Student: The target is a DUF2716 domain-containing protein from Actinomycetes, and the binder is a nanobody. Residues are numbered straight along each chain. The target sequence is: MTLTPCEDPLPADWISLSELPWHRLVTFGPEGYESYARLRLLPDPAHPGESENDVYAEDWRDGQLARLFGLLAAHTATPDDCYFCAWEGLAQGNPPAPAPQVIVPHRRYWLFRGPLADAGNWPESYRLGGAEPAFAWPSDRAWWVTLDVDPHWAGIAGPASLIGYLTADPHLDVVAADPAAPQPAYR
The starting nanobody is: DVQLVESGGGLVQPGGSLRLSCAASGDTISRFVNGWYRQAPGKQRELVATILRPFRKIYADSVKGRFTISRDNAKNTVYLQMNSLRPEDTAVYYCNAIRVSPDEPDTNYWGQGTLVTVSS

Structure prediction before any mutation:
């Protein structure tokens, strides 16, 4: 089943009206969660200054975000009622008639609603292909997931017990993170 | 500003292969989100493949497993390897680069397009 475009951006106001610095907001989500983590889609750089040229394509951890969502379904009372954002920059073809956008400094998104099981299943008229959601959260706001275009990791916010559970999962590369600290980055 | 020039299009039989190239000049291609889009006659332009920064690839469902996007930073060039081509892959293919900046709106750059025709 495909996700439904939201007709109004109001469900995303906690992002749009946030006073957090924009980069903090788009990489770890809104404040108010006990704990934060990073799902590493590539290993962290082996040393400061390592470039993308030092990373092999086979080191990419395909399917990690979908696996994370599969686990997160059990950690919300509303797994069938979630919100998702898609980065407008990926839809460079003739997008549908103007739809309400979620706007933060330096990023624009379209907002969708549907079951967590349908994450990434965008309406075909948006021409988003198999793009991963930039943001995902359940309507009860039990957790938050973000995958910005810049980092090699997805940000996760939630209760400390959830973050502990995820970091212990043998099939995900999740590490606890302090959103206020510098994060590892490739050059 | 970056300038993009596509090449490698042509006529190919179903099941065949082509490699598209997108040579960039005026800026370093790895500073951009790089993508391939296509537009068939009478259709909307659609995403084919994207390389995001860091090294992350997105493919349209219709091409997954058949097409591979890659980037050679030393040559400042983005490629699209197209295998197992089908008649529905017939389109003009466009290279795209998006400059993503902490201080500015996203800026898009496009090539002129290269025609791929898949026909018996």
């Amino acid at each position: 089943m495909t996700l439904t475009p939201c007709e109004d951006p109001l469900p995303a106001d906690w992002i749009s009206l946030s006073e957090l610095p924009w980069h903090r907001l788009v990489t770890f989500g809104p404040e108010g969660y006990e704990s934060y983590a990073r799902l590493r889609l590539l290993p962290d750089p082996a040393h400061p200054g390592e470039s993308e040229n030092d990373v092999y394509a086979e080191d990419w951890r395909d399917g990690q975000l979908a696996r994370l969502f599969g686990l997160l379904a059990a950690h919300t009372a509303t797994p069938d009622d979630c919100y998702f954002c898609a980065w407008e920059g990926l839809a460079q073809g003739n997008p549908p008639a103007p739809a309400p956008q979620v706007i933060v400094p330096h990023r624009r998104y379209w907002l969708f609603r549907g079951p967590l099981a349908d994450a990434g299943n965008w309406p075909e008229s948006y021409r988003l292909g198999g793009a991963e959601p930039a943001f995902a959260w359940p309507s009860d706001r039990a957790w938050w997931v973000t995958l910005d275009v810049d980092p090699h990791w997805a940000g996760i916010a939630g209760p400390a017990s959830l973050i502990g559970y995820l970091t212990a999962d043998p099939h995900l590369d999740v590490v606890a993170a302090d959103p206020a600290a510098p994060q590892p980055a490739y050059r | 500003d970056v300038q993009l020039v596509e090449s490698g299009g042509g006529l190919v039989q179903p099941g065949g292969s082509l490699r598209l190239s997108c040579a960039a000049s005026g800026d370093t291609i790895s500073r951009f989100v790089n993508g391939w889009y296509r537009q068939a006659p009478g259709k909307q332009r659609e995403l084919v493949a994207t390389i995001l920064r860091p090294f992350r690839k997105i493919y349209a469902d219709s091409v997954k497993g058949r097409f591979t996007i890659s980037r050679d930073n030393a040559k400042n060039t983005v490629y699209l390897q197209m295998n197992s081509l089908r008649p529905e892959d017939t389109a003009v293919y466009y290279c795209n680069a998006i400059r993503v900046s902490p201080d500015e709106p996203d800026t898009n750059y496009w090539g002129q397009g290269t025609l791929v025709t898949v026909s018996s």
How does the starting design sit?

Tutor: It uses all three CDR loops and some framework. In CDR2, Arg56 forms a salt bridge with the target's Glu132, Arg53 pairs with the target's Asp150, and Phe55 rests on the target's Ala57. In CDR3, Ile98 and Val100 lie against a nonpolar patch around the target's Trp87, while Pro102 meets the target's Trp22. Framework Glu46 pairs with the target's Arg127. Every pose and every verdict here is a model's prediction; none of it is a laboratory measurement.

Student: Take the mutant p.Phe55Asn, p.Ile58Leu and p.Pro102Ile. Phe55 touches target Ala57 and its backbone hydrogen-bonds to target Glu52; Ile58 packs against target Leu90 and Ala131; Pro102 sits on target Trp22. Do these substitutions reduce how well the binder holds onto the target?

Tutor: No, the predicted hold is essentially unaffected, so the starting design remains the running best. Asn55 gives up both old contacts but hydrogen-bonds to the backbone of target Val55. Leu58 keeps only Ala131, while Ile102 adds target His23. Gains and losses may cancel, though the three effects can't be separated.

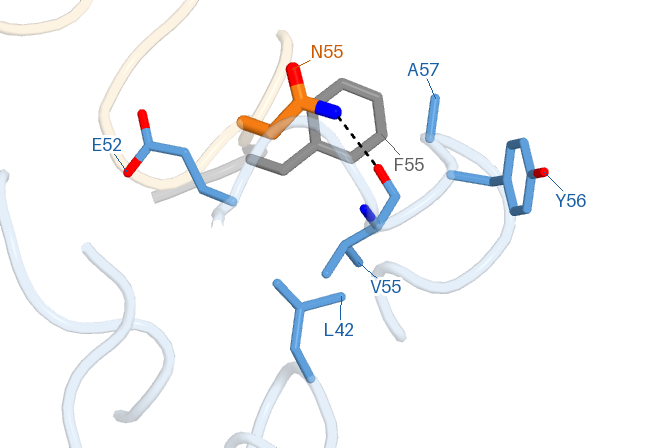
Close-up of p.Phe55Asn, with the old side chain gray, the new one orange and target residues Leu42, Glu52, Val55, Tyr56 and Ala57 blue. Here and below, any dashes link polar atoms that lie close in one sampled model; the text goes by what most predictions agree on, which may be fewer bonds.

Student: Next is p.Ser101Gln, in CDR3. Ser101 only skims target His106. Does the variant lose or gain affinity relative to the running best?

Tutor: It is predicted to lose affinity, and the running best stays. Gln101 finds no lasting partner on the target, and Ile98 loses its contact with target Gly89. A larger polar side chain probably fits poorly here, but the contacts explain only part of the loss.

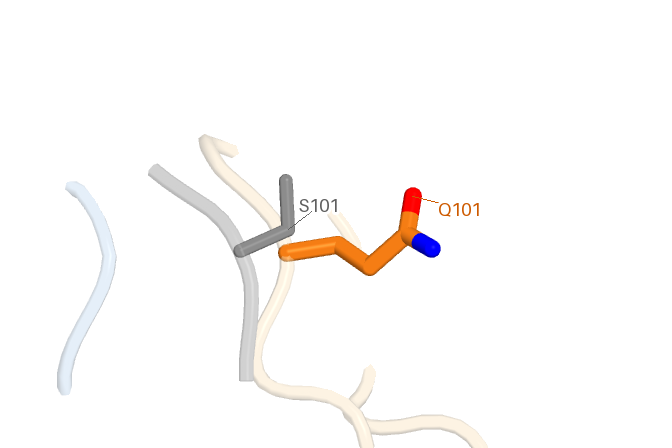
Close-up of p.Ser101Gln, with the old binder laid onto the new pose and no target residue near enough to be drawn.

Student: Now p.Ile58Leu, p.Pro102Ile and p.Asp103Leu together. Ile58 and Pro102 have the contacts already described, and Asp103 is only just within reach of target His106. Does this undermine what the running best already does well?

Tutor: No, it is predicted to build on it, and the triple mutant becomes the running best. Ile102 now packs on target Thr27, Asp150 and Pro151, and its backbone hydrogen-bonds to Asp150. Leu103 hovers near target Trp22, and Val100 gains Asp150. More nonpolar surface in CDR3 plausibly helps, but no single substitution can take the credit.

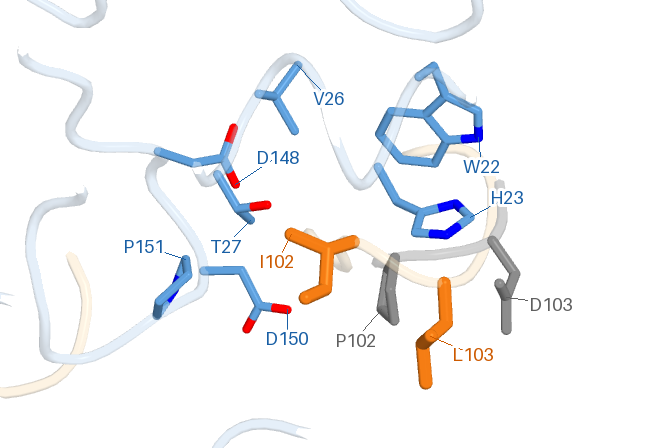
Close-up of p.Pro102Ile and p.Asp103Leu, with the old binder laid onto the new pose and target residues Trp22, His23, Val26, Thr27, Asp148, Asp150 and Pro151.

Student: In this new background the backbone of Ser101 hydrogen-bonds to target Arg107. Is the binder a worse binder after p.Ser101Ala than the running best is?

Tutor: Yes, it is predicted to bind worse, so Ser101 stays. Ala101 keeps only a marginal contact with Arg107, Ser30 loses its hydrogen bond to target Asn53, and Ile102 loses Thr27. The lost bond at 101 came from the backbone, so the missing hydroxyl doesn't directly explain the result.

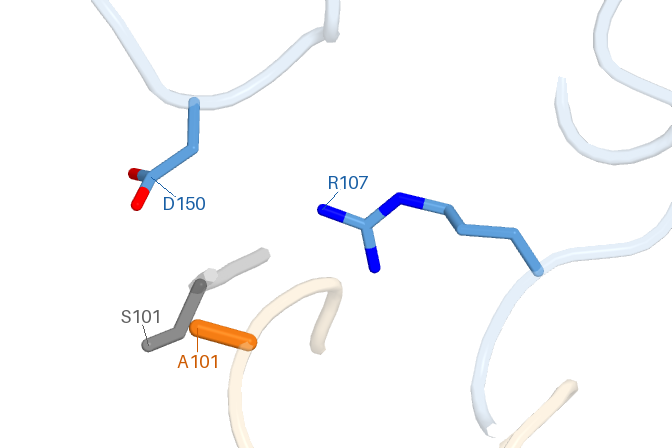
Close-up of p.Ser101Ala, with target residues Arg107 and Asp150.

Student: Asp106, also in CDR3, forms a salt bridge with target Arg107. Does p.Asp106Ala reduce how well the binder holds onto the target?

Tutor: Yes, the hold is predicted to be greatly reduced, and the running best is unchanged. Ala106 has no steady contact with the target. The likely reason is charge: nothing at this position now answers the positive Arg107.

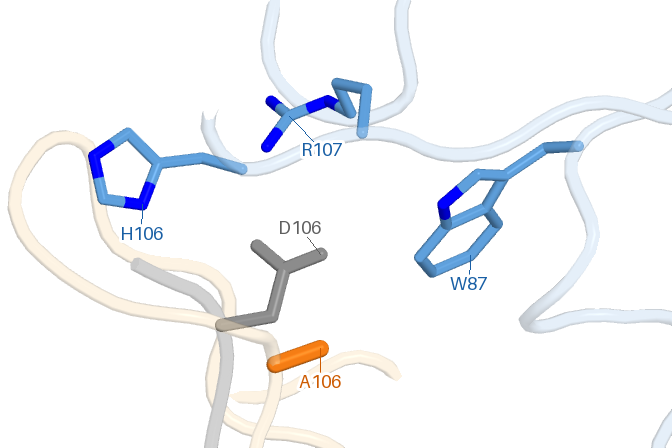
Close-up of p.Asp106Ala, with target residues Trp87, His106 and Arg107.

Student: Arg31, in CDR1, has no steady contact with the target. Does the p.Arg31Tyr variant lose or gain affinity relative to the running best?

Tutor: It is predicted to lose a great deal, so Arg31 stays. Tyr31 makes no steady contact either. The changes lie elsewhere: Asn73 loses its hydrogen bond to target Asn53, Val100 loses Asp150 and Ile102 loses Thr27. Those contacts don't show why this substitution costs so much.

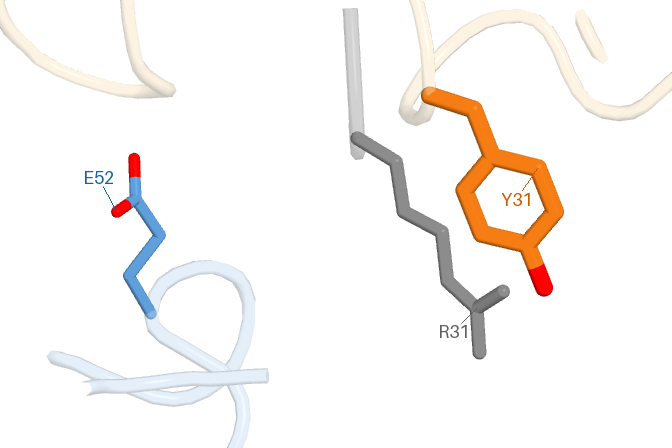
Close-up of p.Arg31Tyr, with target residue Glu52.

Student: Pro54, in CDR2, packs on target Leu42 and Glu52. Does p.Pro54Tyr undermine what the running best already does well?

Tutor: No, it is predicted to build on it, and p.Pro54Tyr is carried forward. Tyr54 keeps both contacts and adds target Trp60, Pro151, His152 and Tyr186. Its side chain hydrogen-bonds to the backbone of Asp150, and its own backbone bonds to Glu52. A large aromatic ring with a polar hydroxyl plausibly suits this mixed pocket better than a compact proline.

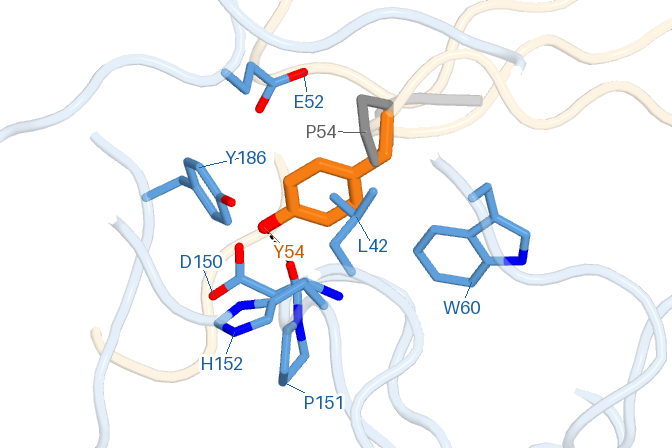
Close-up of p.Pro54Tyr, with target residues Leu42, Glu52, Trp60, Asp150, Pro151, His152 and Tyr186.

Student: Consider p.Leu58Asn, p.Val100Trp and p.Asp106Trp. Leu58 packs on target Leu90 and Ala131, Val100 on target Trp87, Val149 and Asp150, and Asp106 holds its salt bridge with Arg107. Is this mutant a worse binder than the running best?

Tutor: Yes, it is predicted to bind far worse, and the running best stays. Asn58 loses Leu90, Trp100 loses Trp87, and Trp106 has no salt bridge. Losing the acid at 106 probably contributes, as it does in p.Asp106Ala, but the three shares can't be divided.

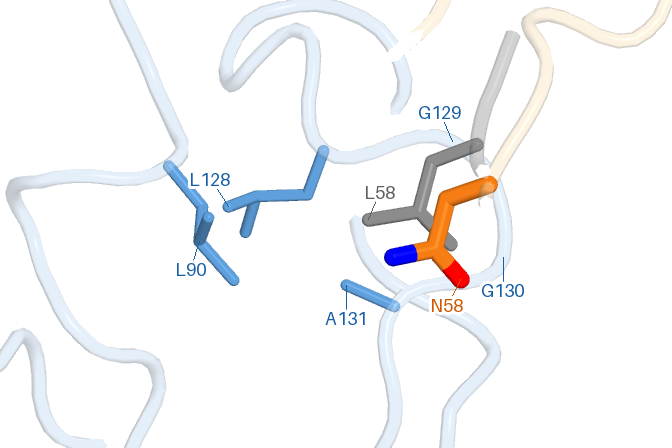
Close-up of p.Leu58Asn, with target residues Leu90, Leu128, Gly129, Gly130 and Ala131.

Student: Ile98 packs on target Trp87, Gly89 and Gln92. Does p.Ile98Leu reduce how well the binder holds onto the target?

Tutor: Yes, the hold is predicted to be reduced, so Ile98 stays. Leu98 touches only Trp87, and Tyr37 loses its hydrogen bond to the backbone of Gln92. Size and polarity hardly change, so side-chain shape is the likelier cause.

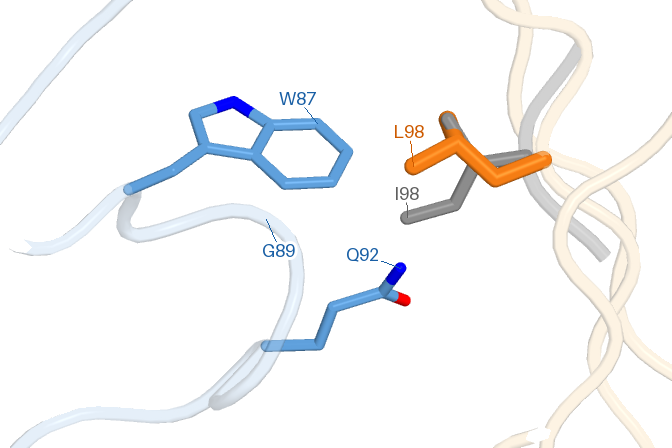
Close-up of p.Ile98Leu, with target residues Trp87, Gly89 and Gln92.

Student: Now p.Tyr54Phe, p.Leu58Pro and p.Asn108Gly. Tyr54 has the broad contacts just described, Leu58 packs on Leu90 and Ala131, and Asn108 hydrogen-bonds to target Gln92. Does this variant lose or gain affinity relative to the running best?

Tutor: It is predicted to lose affinity, and the running best stays. Phe54 retains all of Tyr54's packing but neither hydrogen bond. Pro58 keeps only Ala131, and Gly108 has no steady contact. Fewer polar bonds may explain the drop, without showing which substitution matters most.

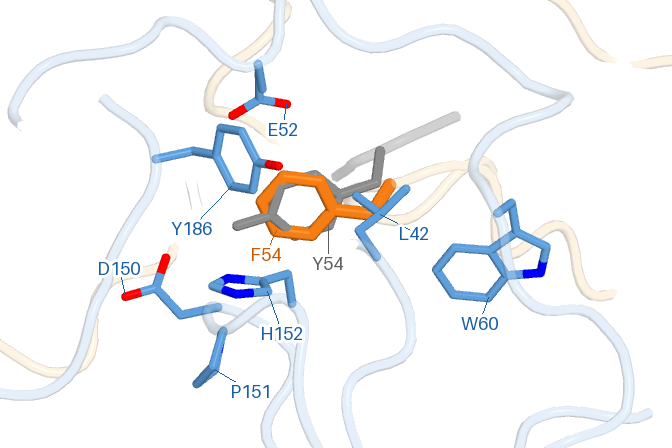
Close-up of p.Tyr54Phe, with target residues Leu42, Glu52, Trp60, Asp150, Pro151, His152 and Tyr186.

Student: Back to Asp106 and its salt bridge with target Arg107. Does p.Asp106Glu undermine what the running best already does well?

Tutor: No, it is predicted to build on it, and the mutant becomes the running best. Glu106 keeps the salt bridge, hydrogen-bonds to target Trp87, and packs on Trp87 and His106. The longer side chain probably lets the same negative charge reach more of the target.

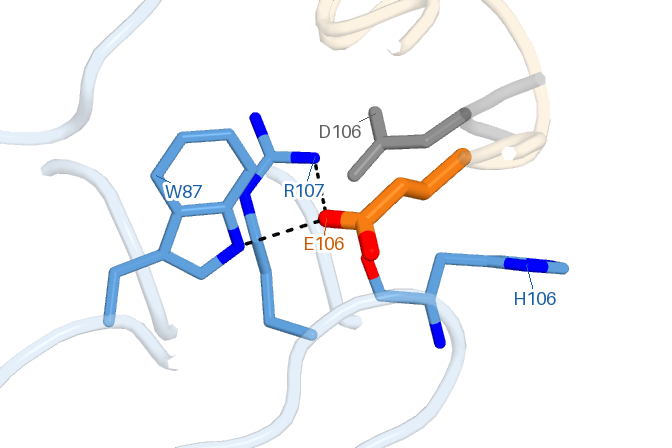
Close-up of p.Asp106Glu, with target residues Trp87, His106 and Arg107.

Student: Tyr54 now also packs on target Val55, and its side chain hydrogen-bonds to the backbone of both Asp150 and His152. Is the binder a worse binder after p.Tyr54Leu than the running best is?

Tutor: Yes, it is predicted to bind worse, so Tyr54 stays. Leu54 still packs on Leu42, Glu52, Trp60, His152 and Tyr186, but loses Val55, Pro151 and both side-chain hydrogen bonds. Leucine has neither the aromatic ring nor the hydroxyl, which likely accounts for the loss.

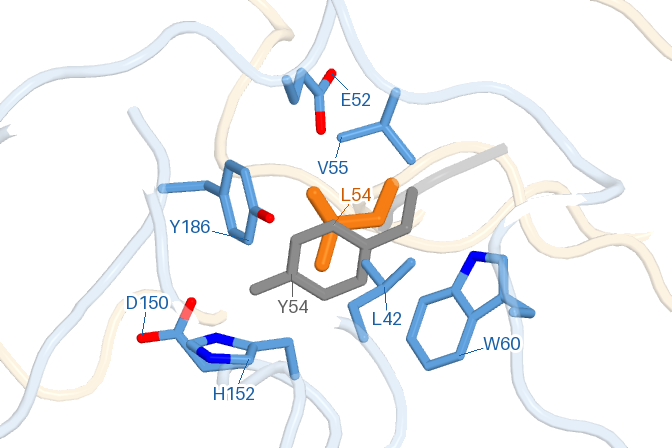
Close-up of p.Tyr54Leu, with target residues Leu42, Glu52, Val55, Trp60, Asp150, His152 and Tyr186.

Student: And p.Tyr54Arg, which replaces those same contacts with a long, charged side chain? Does it reduce how well the binder holds onto the target?

Tutor: Yes, the hold is predicted to be greatly reduced, and the running best stays. Arg54 still hydrogen-bonds to the backbone of Asp150, but packs only on Leu42, Trp60 and His152. Arg31 also loses its salt bridge with Asp150. A charged chain is probably a poor stand-in for an aromatic ring here.

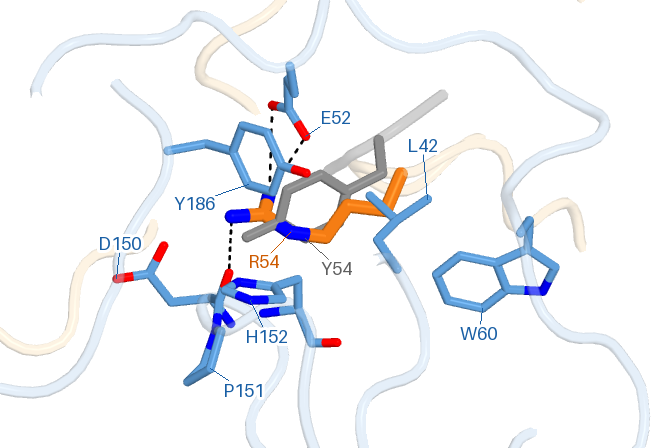
Close-up of p.Tyr54Arg, with target residues Leu42, Glu52, Trp60, Asp150, Pro151, His152 and Tyr186.

Student: Next come p.Ser30Asn, p.Ile98Ser and p.Ile102Gln. Ser30 only grazes target Glu52, Ile98 packs on Trp87 and Gly89, and Ile102 packs on Trp22, Thr27 and Asp150, with a backbone bond to Asp150. Does this variant lose or gain affinity relative to the running best?

Tutor: It is predicted to lose a great deal, and the running best stays. Asn30 adds little, Ser98 makes only passing contacts, and Gln102 keeps Trp22 and gains His23 but loses the rest. Swapping two nonpolar side chains for polar ones is the likely problem, though their shares are unknown.

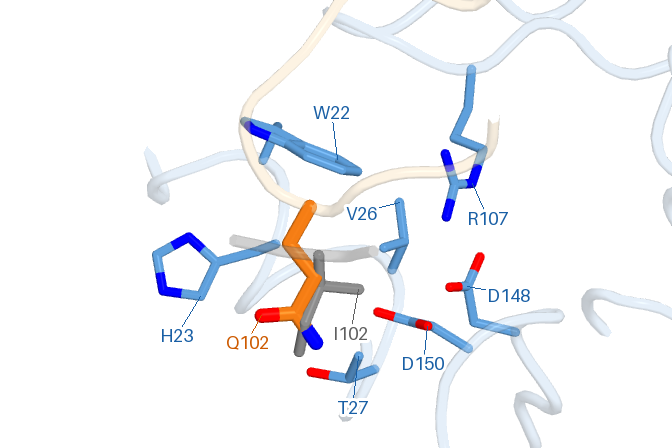
Close-up of p.Ile102Gln, with target residues Trp22, His23, Val26, Thr27, Arg107, Asp148 and Asp150.

Student: Glu106 holds target Arg107, Trp87 and His106. Does p.Glu106His undermine what the running best already does well?

Tutor: Yes, it is predicted to undermine it badly, so Glu106 stays. His106 on the binder packs only on the target's own His106; the salt bridge and the Trp87 contacts vanish. Histidine lacks the negative charge that Arg107 appears to favor.

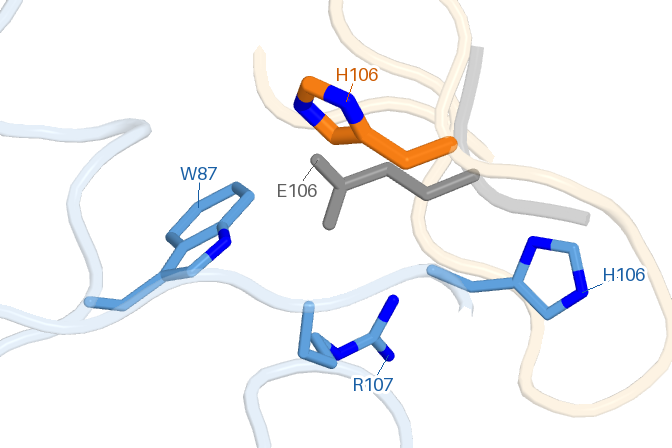
Close-up of p.Glu106His, with target residues Trp87, His106 and Arg107.

Student: Finally, p.Ile102Leu, where Ile102 has the contacts just listed. Is this mutant a worse binder than the running best?

Tutor: No, it is predicted to bind about the same, so Ile102 is kept. Leu102 preserves every one of those contacts and adds His23 and Pro151. The two side chains are similar in size and both nonpolar, which fits the even result; the extra contacts bring no predicted gain.

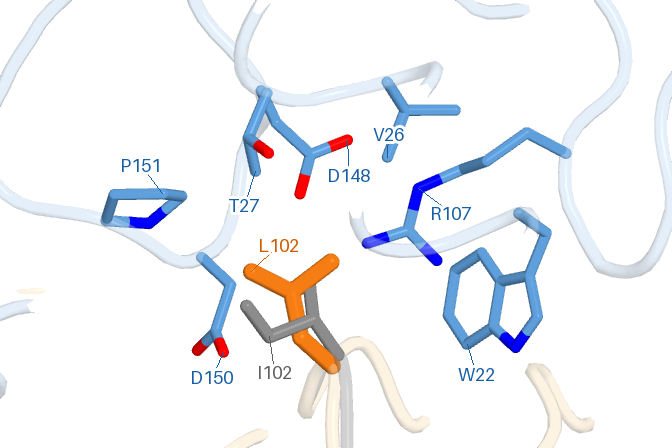
Close-up of p.Ile102Leu, with target residues Trp22, Val26, Thr27, Arg107, Asp148, Asp150 and Pro151.

Student: Which design is the overall best, then?

Tutor: The one carrying p.Pro54Tyr, p.Ile58Leu, p.Pro102Ile, p.Asp103Leu and p.Asp106Glu, predicted to bind far better than the starting design. Its sequence is: DVQLVESGGGLVQPGGSLRLSCAASGDTISRFVNGWYRQAPGKQRELVATILRYFRKLYADSVKGRFTISRDNAKNTVYLQMNSLRPEDTAVYYCNAIRVSILEPETNYWGQGTLVTVSS

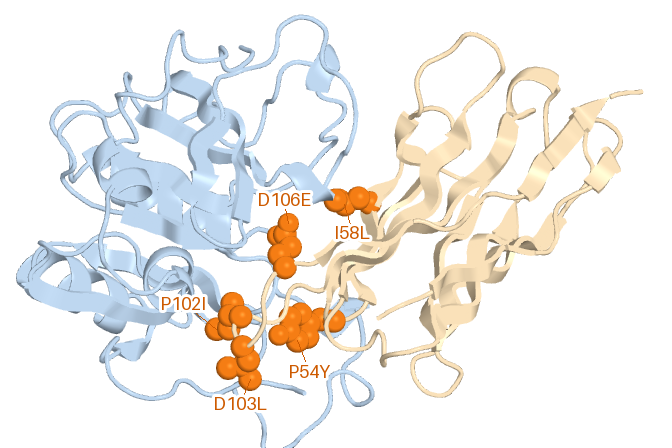
The whole final complex, with the target pale blue, the binder pale orange and the side chains that differ from the start shown as orange spheres.

Student: What does this target want from a binder?

Tutor: The predictions favor tyrosine at binder position 54, where an aromatic ring and a hydroxyl meet target Trp60, Tyr186 and the backbone of Asp150. Leucine does worse there and arginine much worse; phenylalanine falls short too, but only in company. Position 106 wants an acid facing target Arg107, with glutamate ahead of aspartate; avoid alanine and histidine. Position 102 suits isoleucine or leucine beside target Trp22 and Thr27, while glutamine appears only in a failing trio. Position 98 favors isoleucine against Trp87 and Gly89, over leucine and probably over serine. Keep Ser101 and Arg31, though the contacts don't fully explain why. Leucines at 58 and 103 arrive in a successful group, so their separate value stays open, as does that of Phe55.